A glutamate on a helix, flanked by hydrophobic and basic side chains, marked the centre of this site on pyrrolidone-carboxylate peptidase from Bacillota. The binder was a nanobody.

Target sequence: MIILITGFAPFGGETINPSYEAVRLLPDEIAGHTIKKQELPVTFQGAPVLLTEKVRAIRPDVLISVGQAGGRPDITPERVAINLMDARIPDNDGFSPVDIPVEKDGETAYFTTLPVKKMVEAMKEAGIPAGLSYSAGSYVCNTVMYAGLSLAAHEFPAMRSGFIHVPFIPEQLEGKKEGTPAMELSMIAKGLKAAIKAL

Starting nanobody: QVQLVESGGGLVQPGGSLRLSCAASGSISGILLMGWYRQAPGEQRESVASMVSNGITVYADSVKGRFTISRDNAKNTVALQMNSLKPEDTAVYYCHAATLEDDRVREYWGQGTQVTVSS

Modelled complex:
């Protein structure tokens, strides 16, 4: 299969984003699957557009988007994306939508079409802390998950799609509240590899 | 509210080159990306090349290394340089734009220009 995996550029004053850094560490082939990679901007408007054009250009069998979820100790495949943009901080273009739908008149929500329970089990078997999440938030990550699932539903009905949130890496903890959880970048990459093997 | 006008199509021998151009007019301030699609008879329209407003380019694998998309922001023009053309590149080529209008992404298409690669 052709698997497109996306991660994000840095945002919110950070100099690194573990999502794309972990994606960069993945080999070009995993379990016979071809791995294609794309870094996305942390922008509500630009990220879905770039995602859509990359999918149309390469026609992947599976789309997996990866983003940072600070404060979570585990890798968390997301169960659902909601039709809502509600920004806690501006995106990297300075846009701060409040209670705006991702798609006017679109579906209220999309469930992942990734085998997220199998992915969590495969990550745990590989020694990587993992669990399901039922909220991807209402920032750019949720918007990208929603856009990918909407694209599959309307243009690519055979494509499976979903989103995986990853923790901070230890290098990001300077200046953060004591006890903030983190996961080594190599562990994040190993978890993503295990998730891909579970397809 | 965006109009796209293509030019530069034609007949060329295998191994030859063509340059397509597309000019955008109308409500152009919201353009997020411009690019090119193509459609051969009996086939679905397929993505060829696109450029995001921040300069990121996307290419179909079948054209990568042979085609180059470029943009002239002063003229709101995108161009597709097509080198090493093959008969398989024969299609109608459509200019495409994605715009942000009233917090929605909308897509616009040109009328198409014929490219024929034949001996």
């Amino acid at each position: 299969m052709i698997i497109l995996i996306t991660g994000f550029a840095p945002f919110g004053g950070e100099t690194i984003n573990p999502s794309y850094e972990a994606v960069r560490l993945l080999p070009d082939e995993i379990a016979g699957h071809t791995i294609k990679k794309q870094e996305l901007p942390v922008t509500f408007q630009g990220a879905p557009v770039l995602l859509t054009e990359k999918v149309r250009a390469i026609r992947p069998d599976v789309l997996i988007s990866v983003g940072q979820a600070g404060g979570r100790p585990d890798i968390t495949p997301e169960r659902v994306a909601i039709n809502l943009m509600d920004a806690r901080i501006p995106d990297n273009d300075g846009f701060s939508p409040v209670d705006i739908p991702v798609e006017k008149d679109g579906e209220t929500a999309y469930f992942t079409t990734l085998p997220v329970k199998k992915m969590v089990e495969a990550m745990k078997e590989a020694g990587i802390p993992a669990g399901l999440s039922y909220s991807a938030g209402s920032y750019v990550c949720n918007t990208v998950m929603y856009a990918g699932l909407s694209l599959a539903a309307h243009e690519f009905p055979a494509m499976r799609s979903g989103f995986i949130h990853v923790p901070f890496i230890p290098e990001q903890l300077e200046g953060k509240k004591e006890g903030t959880p983190a996961m080594e970048l190599s562990m994040i990459a190993k978890g993503l590899k295990a998730a891909i093997k579970a397809l | 509210q965006v109009q796209l006008v293509e030019s530069g199509g034609g007949l060329v021998q295998p191994g030859g080159s063509l340059r397509l151009s597309c000019a955008a007019s109308g409500s152009i301030s919201g353009i997020l990306l411009m690019g090119w699609y193509r459609q051969a008879p009996g086939e679905q329209r397929e993505s060829v090349a696109s450029m995001v407003s921040n300069g990121i380019t996307v290419y179909a694998d079948s054209v990568k290394g042979r085609f180059t998309i470029s943009r002239d922001n002063a003229k709101n023009t995108v161009a597709l340089q097509m080198n090493s053309l093959k008969p398989e590149d024969t299609a109608v080529y459509y200019c495409h734009a994605a715009t942000l209008e009233d917090d929605r992404v909308r897509e616009y298409w040109g009328q198409g220009t014929q490219v024929t690669v034949s001996s």

All structures and binding effects here were computed and would need experimental confirmation. Numbering runs sequentially along each chain, with no antibody scheme.

Initially that glutamate, target Glu53, accepted hydrogen bonds from binder Tyr37 and Ser50. Binder Leu32, Leu33 and Val52 covered target Val49 and Leu50, while binder Asp61 and Glu107 formed salt bridges with target Lys36 and Arg56, respectively. Each nanobody variant was compared with the parent sequence, the best design up to that point.

## Position 50

Our model suggested that mutating serine 50 to histidine hindered recognition of the target. This CDR2 serine had hydrogen-bonded to target Glu53. The variant could not be placed reliably, perhaps because an imidazole ring was too bulky to stand in for a hydroxyl.

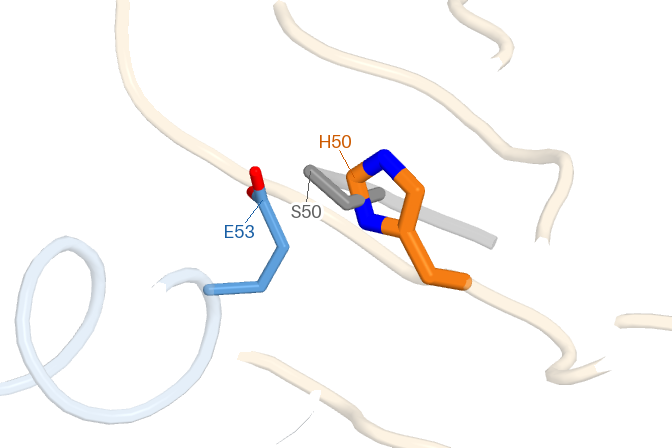
Serine 50 to histidine beside target Glu53, with the old side chain gray, the new one orange and target residues blue. In every panel, a dashed line is a polar contact in that particular model; some don't hold up in repeat predictions, and the text doesn't count them.

## Position 96

With histidine 96 changed to glutamate, affinity was predicted to decrease. This CDR3 histidine had only grazed target Glu53 and Arg56. No dependable pose emerged, but another carboxylate near Glu53 may have been repelled.

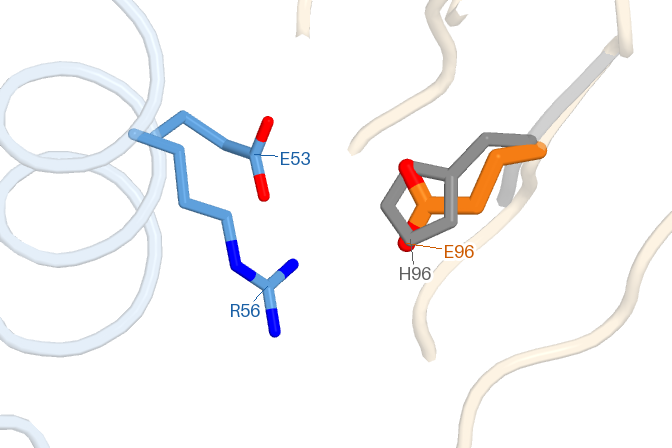
Histidine 96 to glutamate, overlaid on the parent pose near target Glu53 and Arg56.

## Positions 52 and 107

When it came to valine 52 to serine with glutamate 107 to arginine, modelled binding got worse. The valine had rested against target Leu50, and the glutamate had paired with target Arg56. The new arrangement was uncertain, and either lost hydrophobic contact or charge reversal could have been responsible.

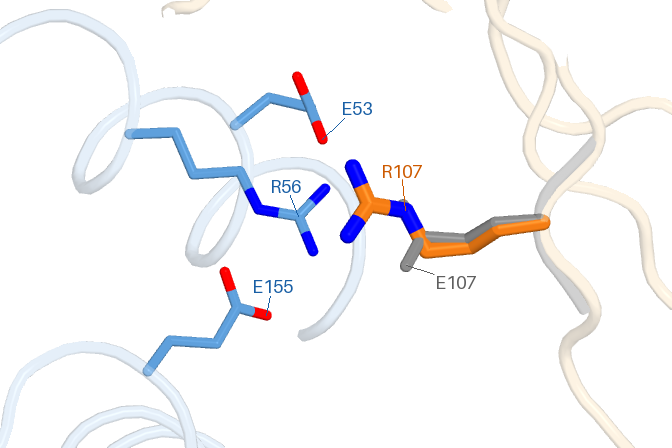
Glutamate 107 to arginine, overlaid on the parent pose with target Glu53, Arg56 and Glu155.

## Position 58

The model suggested that valine 58 to serine greatly enhanced recognition. This CDR2 valine had simply leaned on target Lys54, whereas serine hydrogen-bonded to both Lys54 and target Gln38. A small hydroxyl probably suited this polar edge better than methyl groups did.

The pose also shifted. Binder Ile56 moved from target Leu50 to Glu39, and binder Leu33 picked up Leu50. Binder Tyr37 settled against target Glu53, while it and binder Ser47 gave up a hydrogen bond and a packing contact, respectively, with target Arg56. This variant became the parent sequence.

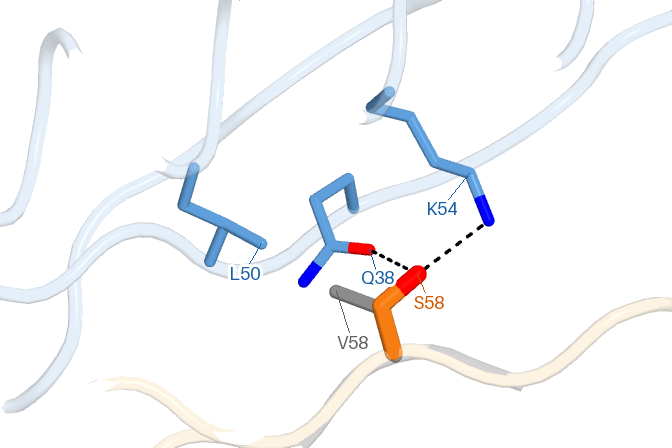
Valine 58 to serine near target Gln38, Leu50 and Lys54, with the old binder overlaid on the new pose.

## Position 33

After mutation of leucine 33 to arginine, expected affinity fell sharply. This CDR1 leucine had nestled among target Val49, Leu50 and Glu53. Arginine instead formed a salt bridge with target Asp93 in a different pose, which apparently could not repay the loss of hydrophobic packing.

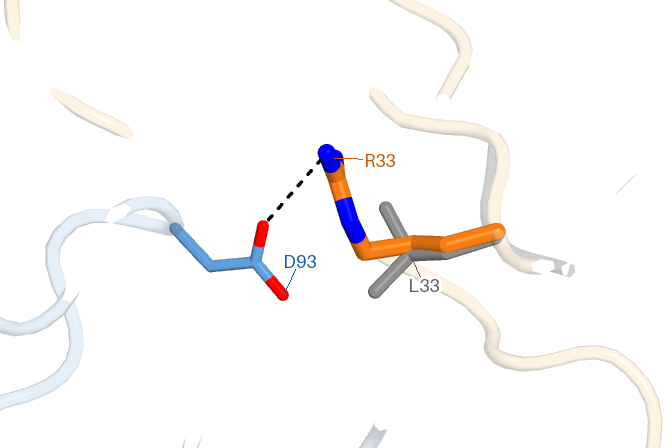
Leucine 33 to arginine beside target Asp93, with the old binder overlaid on the new pose.

## Positions 52 and 58

For valine 52 to isoleucine with serine 58 to valine, predicted binding got much worse. Binder Val52 had fitted against target Pro41 and Leu50, and reverting position 58 removed the hydroxyl that bonded to target Gln38 and Lys54. The variant found no convincing pose, and either mutation could have contributed.

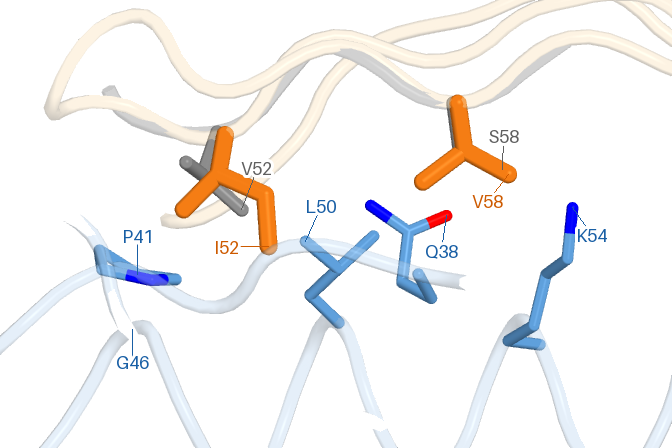
Serine 58 to valine and valine 52 to isoleucine, overlaid on the parent pose near target Gln38, Pro41, Leu50 and Lys54.

## Positions 52 and 98

Our model indicated that valine 52 to isoleucine with alanine 98 to valine severely hindered recognition. Binder Ala98, in CDR3, had only brushed target Val49. Both mutations added bulk facing the hydrophobic patch, so crowding was plausible, though no trustworthy structure showed it.

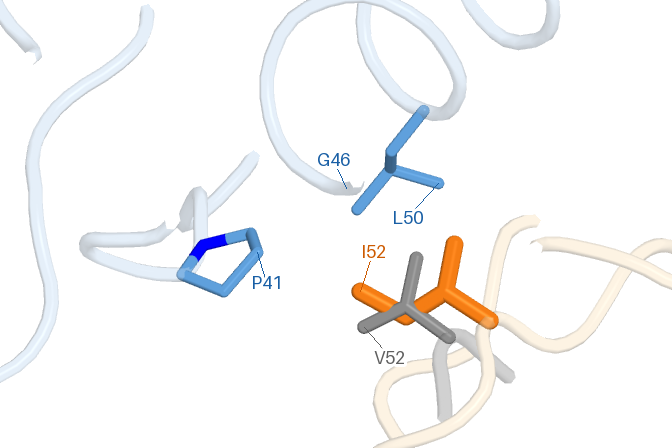
Valine 52 to isoleucine near target Pro41, Gly46 and Leu50.

## Positions 52 and 57

With valine 52 to leucine and threonine 57 to leucine, affinity was expected to drop steeply. Binder Thr57 had bonded to target Gln38 through its backbone, which leucine could in principle also do. A poor fit at 52 against target Pro41 and Leu50 was possible, but the pose was unresolved and the effects could not be separated.

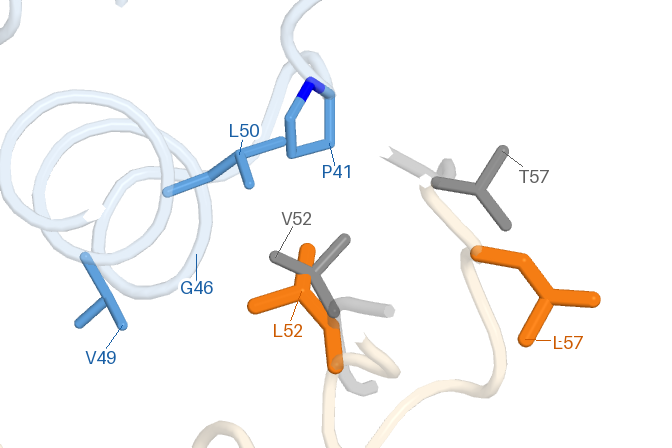
Valine 52 to leucine and threonine 57 to leucine, with target Pro41, Gly46, Val49 and Leu50.

## Position 52

As for valine 52 to isoleucine alone, computed binding got far worse. One extra methylene was enough to leave the nanobody without a reliable pose, suggesting little spare room beside target Pro41 and Leu50. This mutation could therefore have accounted for the losses in both earlier pairs containing it.

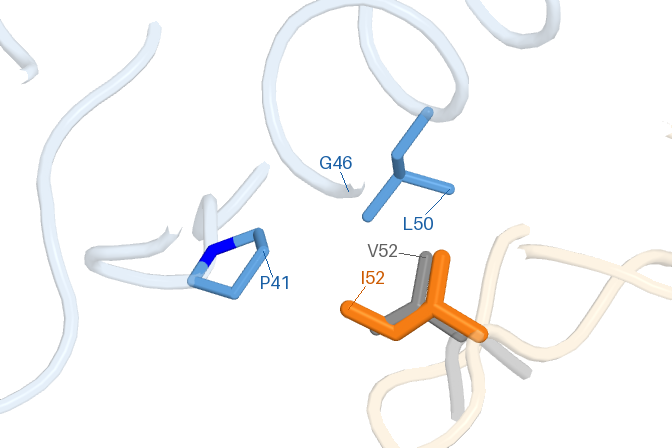
Valine 52 to isoleucine beside target Pro41, Gly46 and Leu50.

## Position 56

The model suggested that isoleucine 56 to glycine strongly hindered recognition. The isoleucine had lain across target Glu39 and Pro41. Glycine removed that side chain and may also have loosened CDR2, and no clear binding arrangement remained.

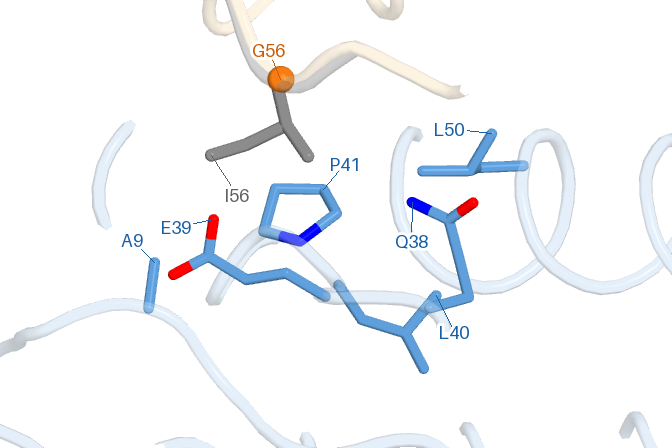
Isoleucine 56 to glycine, overlaid on the parent pose near target Gln38, Glu39, Leu40 and Pro41.

## Positions 52 and 107 with Ser58 present

When valine 52 to serine and glutamate 107 to arginine were applied to the newer parent sequence, predicted affinity decreased greatly. Again the pose was undetermined. Serine probably covered target Pro41 and Leu50 poorly, and arginine would have faced target Arg56 with a like charge.

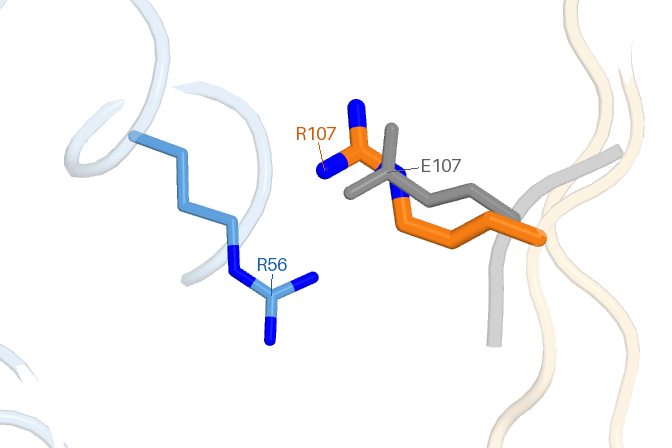
Glutamate 107 to arginine, overlaid on the parent pose beside target Arg56.

## Positions 32 and 33

In the case of leucine 32 to phenylalanine with leucine 33 to proline, modelled binding became much weaker. Binder Leu32 had contacted target Gln45 and Val49, next to Leu33 on the central helix. The variant had no settled placement. The larger ring may have fitted badly, or proline may have distorted CDR1.

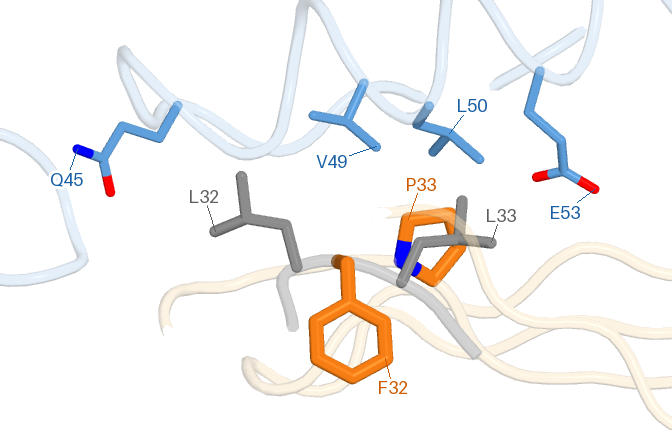
Leucine 32 to phenylalanine and leucine 33 to proline, with target Gln45, Val49, Leu50 and Glu53.

## Positions 57 and 100

Our model suggested that threonine 57 to leucine with leucine 100 to asparagine hindered recognition. Binder Leu100, in CDR3, had covered target Gln45 and Val49. In a different pose, asparagine bonded to target Gln38 and touched Leu50, while binder position 57 lost its backbone bond to Gln38. The new contacts seemed a poor exchange for the old.

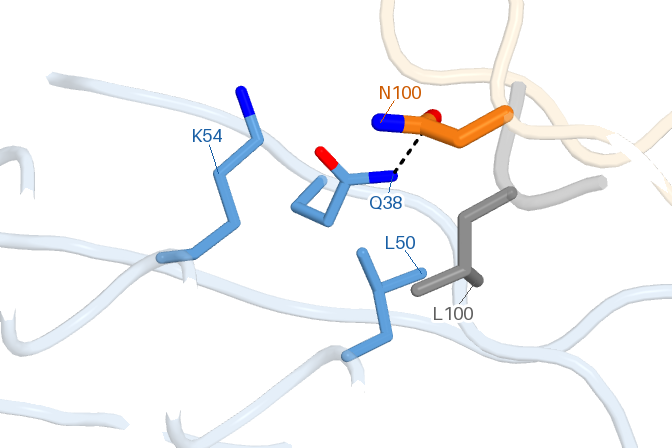
Leucine 100 to asparagine near target Gln38, Leu50 and Lys54, with the old binder overlaid on the new pose.

## Position 28

With isoleucine 28 mutated to threonine, affinity was predicted to increase. Neither residue at this CDR1 position touched the target consistently, so the contacts did not explain the gain. Thr28 joined Ser58 in the parent sequence.

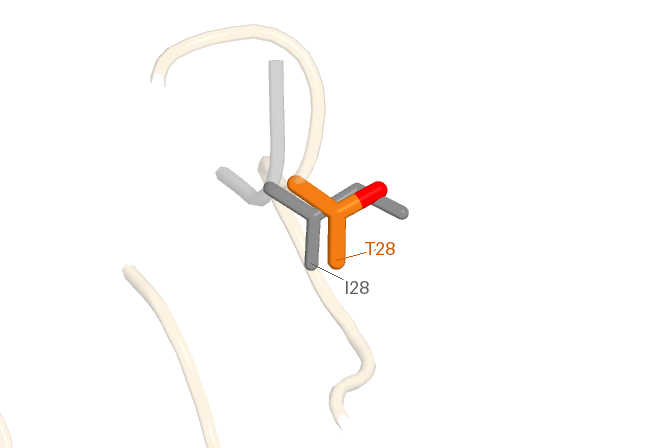
Isoleucine 28 to threonine, with no target residue close enough to draw.

## Positions 58 and 59

When it came to serine 58 to asparagine with tyrosine 59 to valine, computed binding got much worse. Asparagine kept the hydrogen bond to target Gln38, but target Lys54 lost its bonds to binder residue 58 and the backbone of 59. The salt bridge from binder Asp61 to target Lys36 and the packing of binder Ile56 on target Glu39 also disappeared. New contacts from binder Tyr37 and His96 apparently could not compensate.

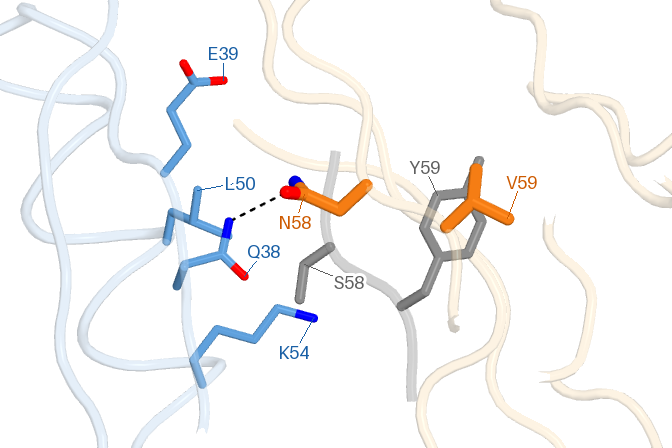
Serine 58 to asparagine and tyrosine 59 to valine, with target Gln38, Glu39, Leu50 and Lys54.

## Positions 103 and 105

The model indicated that aspartate 103 to glycine with valine 105 to arginine enhanced recognition. In CDR3, the valine had scarcely reached target Val49. Arginine bonded to that residue's backbone, lay against target Thr52 and formed a salt bridge with Glu53, despite the nearby positive charge of target Arg56.

Glycine gave up the aspartate's bond to the backbone of target Lys104, but binder Asp102 and Arg104 now bonded there. Arginine's reach and glycine's flexibility may both have helped, and both mutations entered the parent sequence.

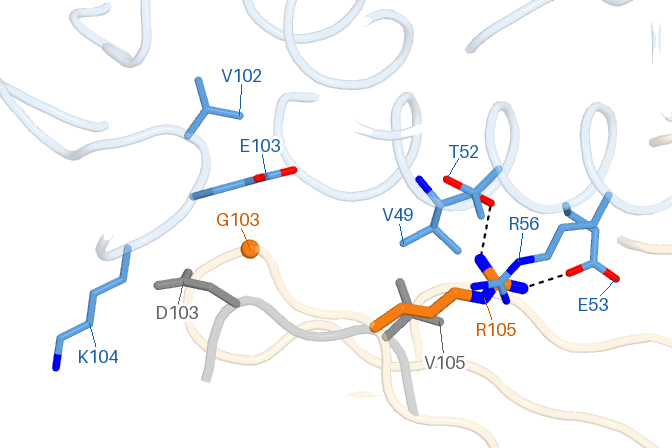
Valine 105 to arginine and aspartate 103 to glycine, with target Val49, Thr52, Glu53, Arg56 and Lys104.

## Positions 58 and 102

With serine 58 to aspartate and aspartate 102 to glutamate, expected affinity decreased. Both new side chains formed salt bridges, Asp58 with target Lys54 and Glu102 with target Lys104. However, serine's hydrogen bonds to target Gln38 and Lys54 were gone, as was the backbone bond from binder Tyr59 to Lys54. That network may have been worth more than the added charge pairs.

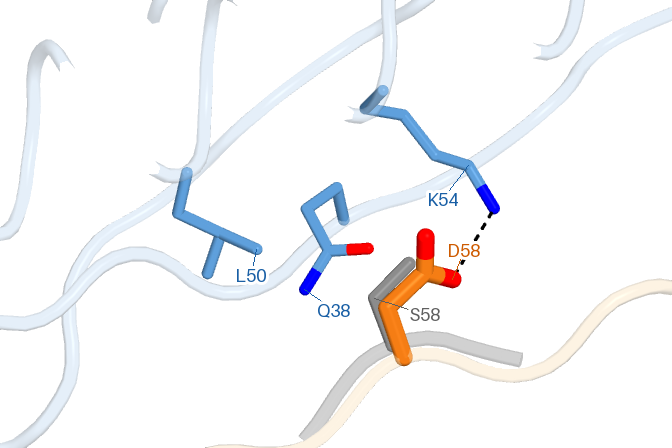
Serine 58 to aspartate near target Gln38, Leu50 and Lys54.

## What the target wanted from a binder

The best design combined isoleucine 28 to threonine, valine 58 to serine, aspartate 103 to glycine and valine 105 to arginine. It was predicted to bind far better than the starting nanobody, with a confidently modelled interface.

Final sequence: QVQLVESGGGLVQPGGSLRLSCAASGSTSGILLMGWYRQAPGEQRESVASMVSNGITSYADSVKGRFTISRDNAKNTVALQMNSLKPEDTAVYYCHAATLEDGRRREYWGQGTQVTVSS

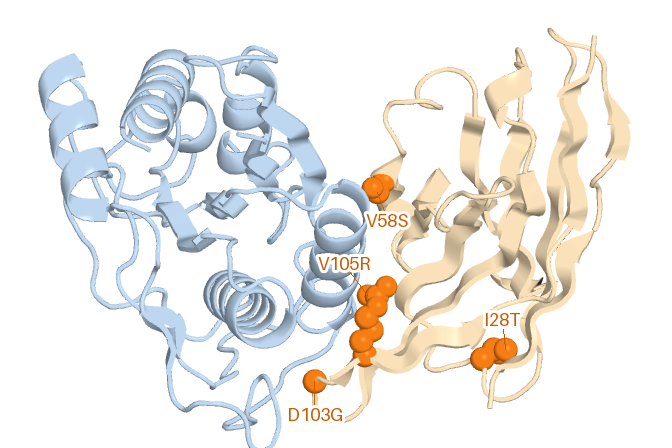
The whole final complex, with the target pale blue, the binder pale orange and side chains that differ from the start as orange spheres.

The predictions favored aliphatic side chains at binder positions 32, 33, 52, 56 and 100, over and around target Pro41, Val49 and Leu50, with valine preferred at 52. They favored polar partners around that patch: binder Tyr37, Ser50 and Arg105 for target Glu53, a small hydroxyl at 58 for target Gln38 and Lys54, and acidic residues at 61 and 107 for target Lys36 and Arg56. Binder Gly103 and Arg105 were supported only as a pair, and Thr28 helped without a visible contact.

The predictions argued against extra bulk at binder positions 50 and 52, arginine at 33, an acid at 96 and removal of the side chain at 56. They also disfavored variants that gained salt bridges at the expense of existing packing or hydrogen bonds.